# Fitting a nanobody to the Fahrmivirus coat protein

A phenylalanine on a β-strand of the Fahrmivirus coat protein was the landmark of this site, with several side chains of the starting nanobody gathered around it.

Target sequence: MALTVNAKSYVADGFDVNSVRFQGPANTTTVVDRLIQKKTDAKPTALFSGLVRFMVKLTRTHTLTGAKTDTANSTVDINIARPVGISDADSDALVADLGAYIASSAFKTALKTGQTNG

Starting nanobody: EVQLVESGGGLVQAGGSLRLSCAASGFTVSTDMMTWYRQAPGKEREWVAAINTKGQTLYADSVKGRFTISRDNSKNTVYLQMNSLKPEDTAVYYCNVVLKDSYGKLYQYWGQGTQVTVSS

All structures and binding outcomes here were computer predictions rather than measurements. Numbering runs sequentially along each chain, without an antibody scheme.

Initially, the target's Phe15 met the binder's Met33 in CDR1 and Ala50, Asn52 and Leu58 in CDR2. The binder's Tyr37, Trp47 and Leu58 held target Met1, while CDR3 reached target Val11, Gln23 and Thr29.

## Round 1: I51F+Y103N

I51F+Y103N gave a far poorer predicted binder than the start. The binder's Ile51 had grazed target Phe15, and Tyr103 had shared a backbone hydrogen bond with target Thr29. The variant could not be placed reliably, leaving the cause unclear.

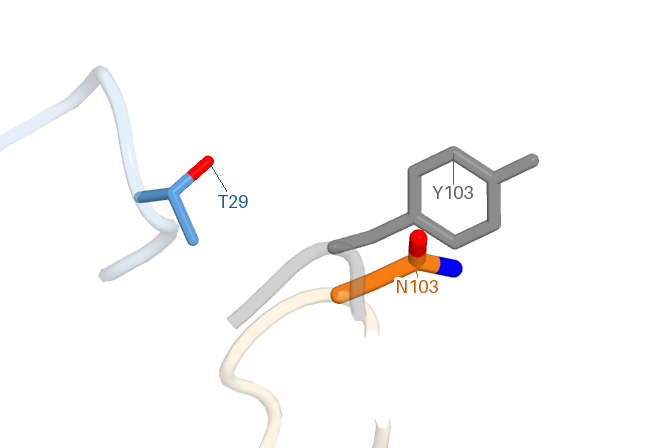
Y103N beside target Thr29, with the old side chain gray, the new one orange and the target blue. Dashes in these pictures mark polar contacts in a single prediction; a bond that most other predictions lack is treated as absent in the text.

## Round 2: A50Y+V98G

With A50Y+V98G, the nanobody was expected to be a much weaker binder than the start. Its Ala50 had rested against target Phe15, and Val98 in CDR3 against target Val11. No dependable pose emerged. Tyrosine may have crowded the first contact, while glycine left no side chain for the second.

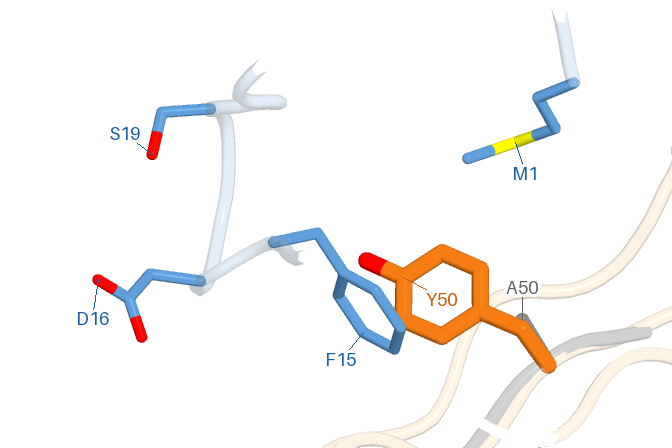
A50Y laid onto the earlier pose, near target Met1, Phe15, Asp16 and Ser19.

## Round 3: L58V+K100E

L58V+K100E made a far poorer predicted binder, with no trustworthy placement. The binder's Leu58 had spanned target Met1 and Phe15, and Lys100 had brushed target Gln23. Valine's shorter reach or the charge reversal in CDR3 could have been responsible.

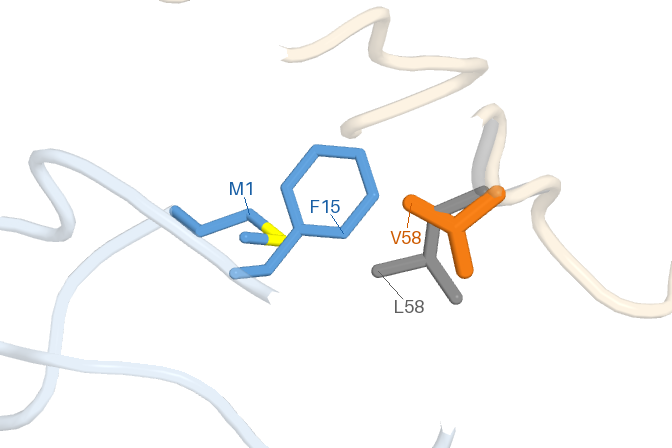
L58V superimposed on the earlier pose, with target Met1 and Phe15.

## Round 4: A50F+I51K+Y103K

A much weaker binder was expected from A50F+I51K+Y103K. The old CDR2 residues had bordered target Phe15, and the binder's Tyr103 had bonded to target Thr29. The new contacts were uncertain, but another ring at position 50 again suggested crowding.

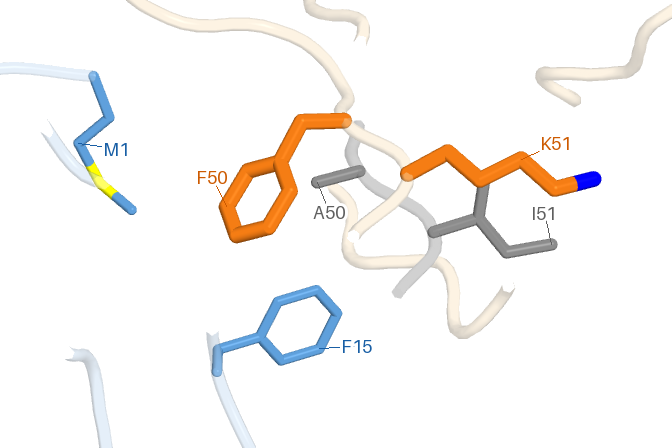
A50F+I51K near target Met1 and Phe15.

## Round 5: N52R+L106M

The N52R+L106M variant was a far poorer predicted binder and lacked a credible pose. The binder's Asn52 had hydrogen-bonded to the backbone of target Phe15, while Leu106 lay against target Gln23. Long arginine may not have reproduced that close bond, though neither replacement was tested alone.

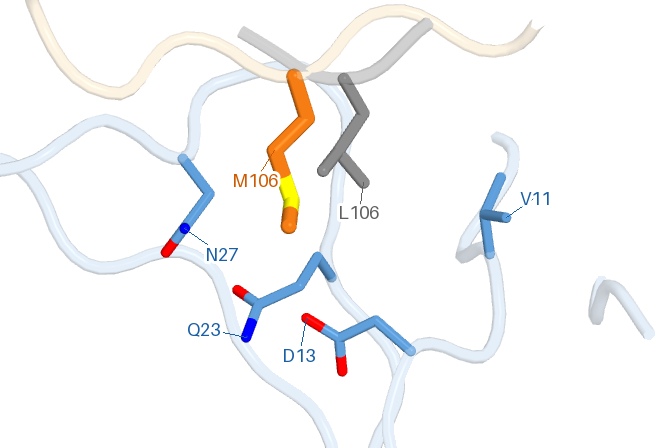
L106M among target Val11, Asp13, Gln23 and Asn27.

## Round 6: T31N+S102R+Q108E

T31N+S102R+Q108E yielded a comparable predicted binder, so the start remained the best design so far. Contacts changed little: binder position 31 still had no steady partner, 102 still skimmed target Thr29, and glutamate at 108 leaned on target Val11 as the similarly shaped glutamine had.

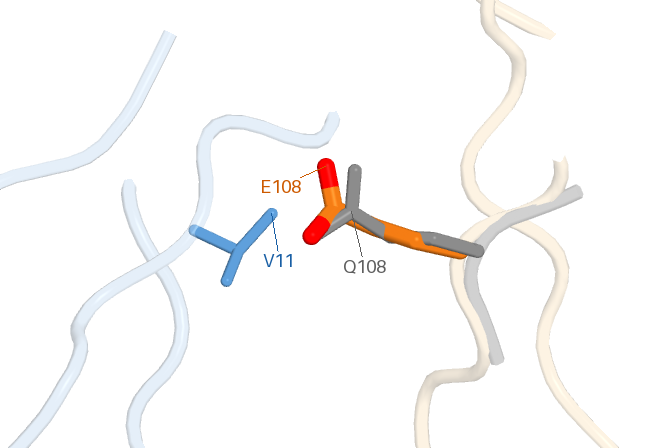
Q108E next to target Val11.

## Round 7: Q56L+L106I

Q56L+L106I produced a better predicted binder, and both replacements were carried forward. In CDR2, Gln56 had only grazed target Phe15, Asp16 and Val17, whereas leucine settled against them. In CDR3, Ile106 kept target Gln23 and added Val11 and Asp13. Either replacement could have helped by burying more nonpolar surface.

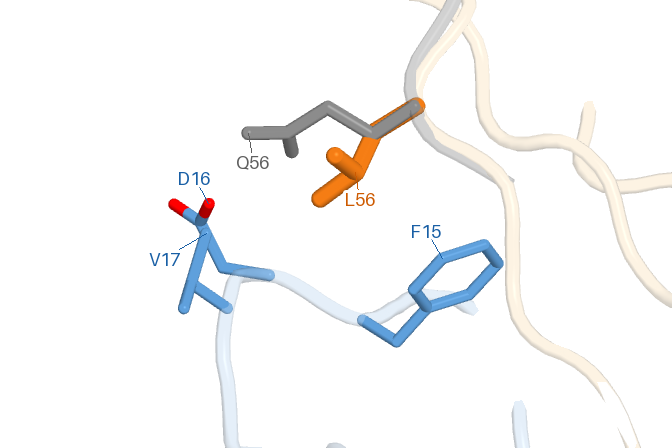
Q56L alongside target Phe15, Asp16 and Val17.

## Round 8: L56N+L58N

Against the new best design so far, L56N+L58N was expected to be a much weaker binder. The two leucines had covered target Met1 and the stretch from Phe15 to Val17. Small polar amides probably suited this largely greasy patch badly, though no reliable pose was available to show it.

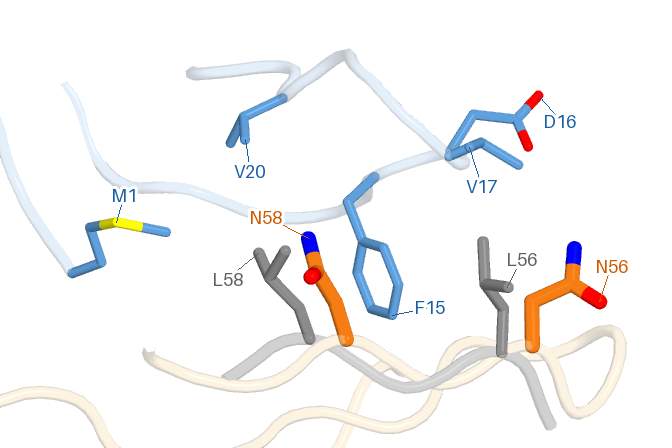
L56N+L58N with target Met1, Phe15, Asp16, Val17 and Val20.

## Round 9: A50F+L56I+I106T

A50F+L56I+I106T was a far poorer predicted binder, and its placement was unresolved. It altered the binder's Ala50 and Leu56, both against target Phe15, and Ile106, against target Val11, Asp13 and Gln23. Crowding at position 50 was again plausible, but inseparable from the other changes.

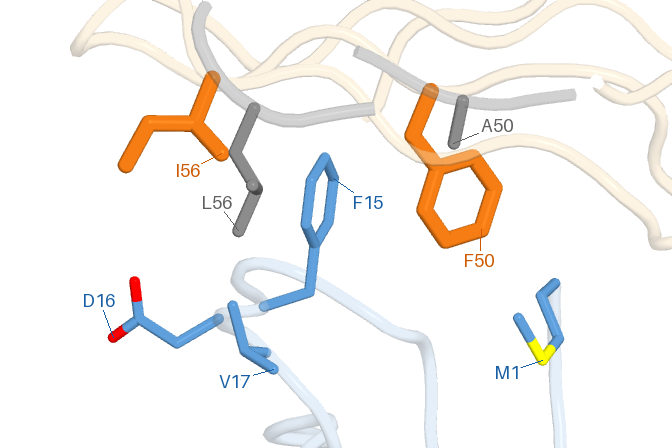
A50F+L56I around target Met1, Phe15, Asp16 and Val17.

## Round 10: L58Q+Y103L+G104S

L58Q+Y103L+G104S was expected to be a weaker binder. The binder's Gln58 kept target Phe15 but lost Met1, and its Met33 lost target Gly14. In CDR3, Leu103 preserved the backbone bond to target Thr29, and Ser104 also hydrogen-bonded to that threonine. The added bonding apparently did not offset the lost packing.

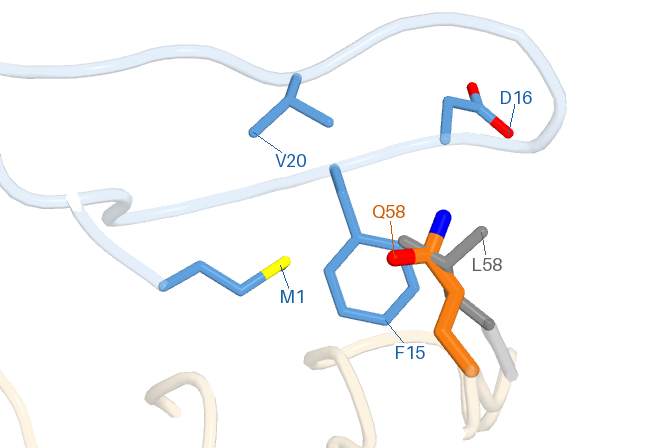
L58Q near target Met1, Phe15, Asp16 and Val20.

## Round 11: L58H+I106S

A poorer predicted binder came from L58H+I106S. The binder's His58 retained target Phe15 without Met1, as glutamine had. Its Ser106 lost target Val11 and Asp13 and scarcely reached Gln23. Both changes removed hydrophobic packing, a likely reason for the decline.

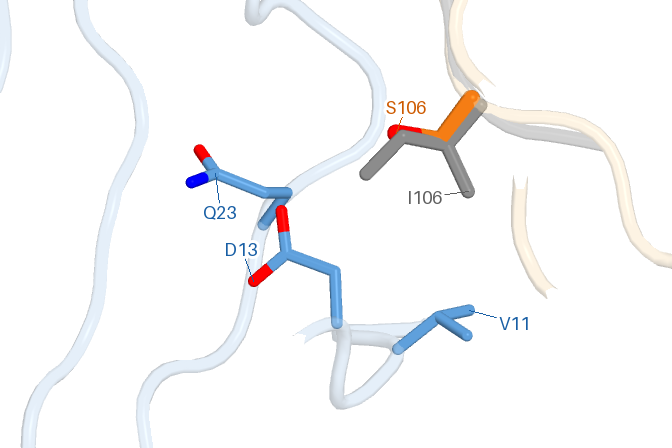
I106S with target Val11, Asp13 and Gln23.

## Round 12: L56G+G104N

With L56G+G104N, a weaker binder was expected. Lacking a side chain, the binder's Gly56 gave up target Asp16 and Val17 and only brushed Phe15. Its Asn104 sat more closely against target Thr28 and Thr29 than glycine had, seemingly too little compensation.

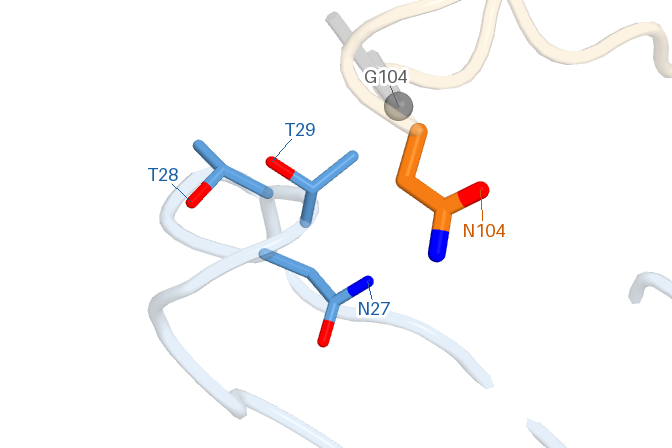
G104N beside target Thr28 and Thr29.

## Round 13: M33I+L58M+V98A

M33I+L58M+V98A made a better predicted binder and became the best design so far. The binder's Ile33 covered target Ala12 through Phe15 as methionine had, while Met58 kept target Met1 and Phe15 and extended to Val20. Its smaller Ala98 had only faint contact with target Val11 and Ala12.

Elsewhere, the binder's Ala50 gained target Met1, and its Lys100 met target Asp13 and hydrogen-bonded to Gln23. Methionine's flexible, nonpolar reach at 58 was an attractive explanation, but the gain belonged to the three replacements together.

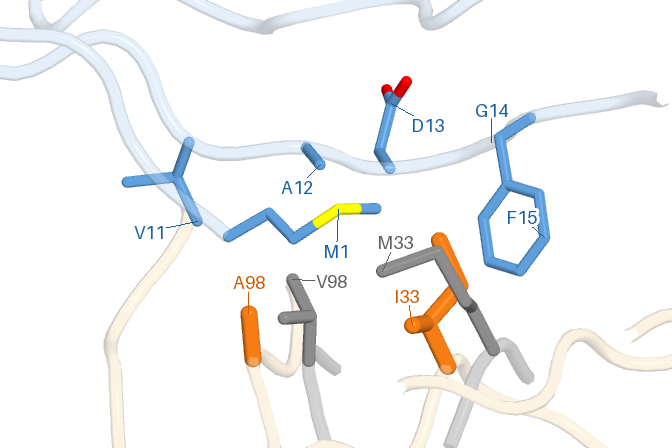
M33I+V98A with target Met1 and Val11 through Phe15.

## Round 14: T31S+T35D

T31S+T35D was expected to be a stronger binder, and both CDR1 replacements were kept. Position 31 still had no steady partner. Where the binder's Thr35 had hardly reached target Met1, Asp35 lay against it and hydrogen-bonded to its backbone, although the binder's Ala50 lost that methionine. A carboxylate can suit a chain's positively charged amino terminus, making Asp35 the likelier, though unproven, contributor.

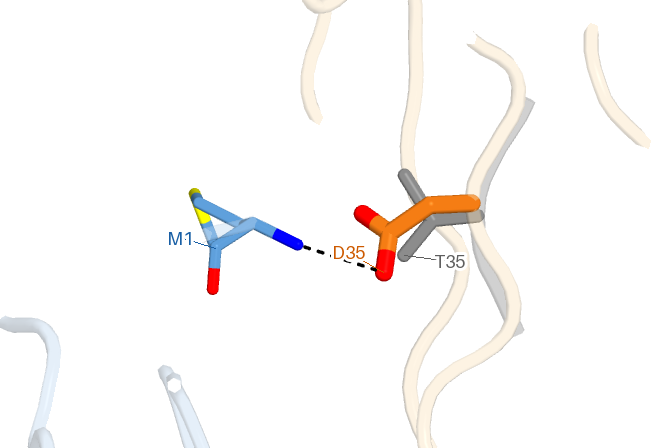
T35D next to target Met1.

## Round 15: N52L+L56H+M58Y

N52L+L56H+M58Y gave a far poorer predicted binder than the best design so far, without a convincing pose. All three old CDR2 residues had contacted target Phe15. Leucine could not supply the side-chain hydrogen bonding of the binder's Asn52, and the two new rings may have fitted badly.

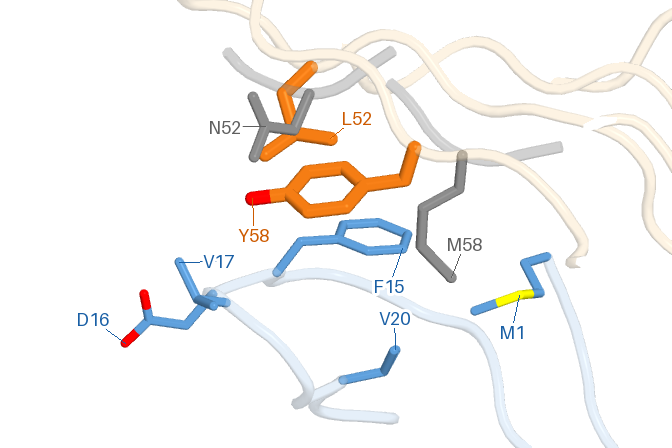
N52L+M58Y among target Met1, Phe15, Asp16, Val17 and Val20.

## Round 16: L56G+Y103Q+G104V

The L56G+Y103Q+G104V variant was expected to be a weaker binder. Its Gly56 again surrendered most contact with target Phe15 through Val17, and Gln103 lost the backbone bond to target Thr29. Its Val104 rested on target Thr28 and Thr29, apparently without making up the difference.

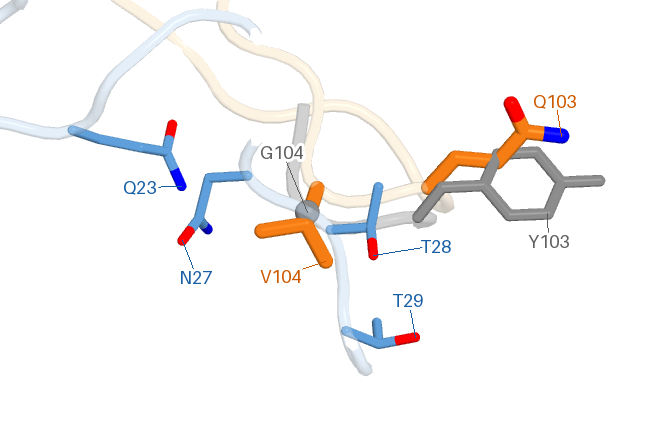
Y103Q+G104V near target Gln23, Asn27, Thr28 and Thr29.

## The final design

The overall best came from round 14 and carried T31S+M33I+T35D+Q56L+L58M+V98A+L106I. It was a far better predicted binder than the start, although confidence in its modelled interface was only moderate.

Final nanobody: EVQLVESGGGLVQAGGSLRLSCAASGFTVSSDIMDWYRQAPGKEREWVAAINTKGLTMYADSVKGRFTISRDNSKNTVYLQMNSLKPEDTAVYYCNVALKDSYGKIYQYWGQGTQVTVSS

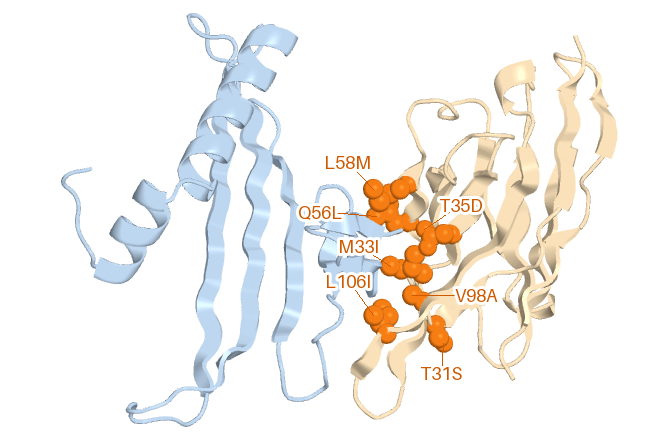
The whole final complex, with the target pale blue, the binder pale orange and side chains that differ from the start as orange spheres.

## What this target wants from a binder

The predictions favored nonpolar, nonaromatic side chains around target Phe15: the binder's Ile33, a small Ala50, Leu56 reaching target Val17, and Met58 spanning to target Met1 and Val20. Hydrogen bonds to the target backbone accompanied this packing, from the binder's Asn52 to Phe15 and from its Asp35 and Tyr37 to the amino-terminal end, where framework Trp47 also lay. In CDR3, the favored design set Ile106 and Gln108 against target Val11, paired Lys100 with target Asp13 in a salt bridge, and kept the backbone bond from Tyr103 to target Thr29.

The predictions disfavored variants with rings at binder position 50, replacements of Asn52, glycine at 56, or polar residues at 58 or 106, and extra contacts from position 104 never rescued a variant. Since every replacement came with others, these preferences remained inferences from combinations.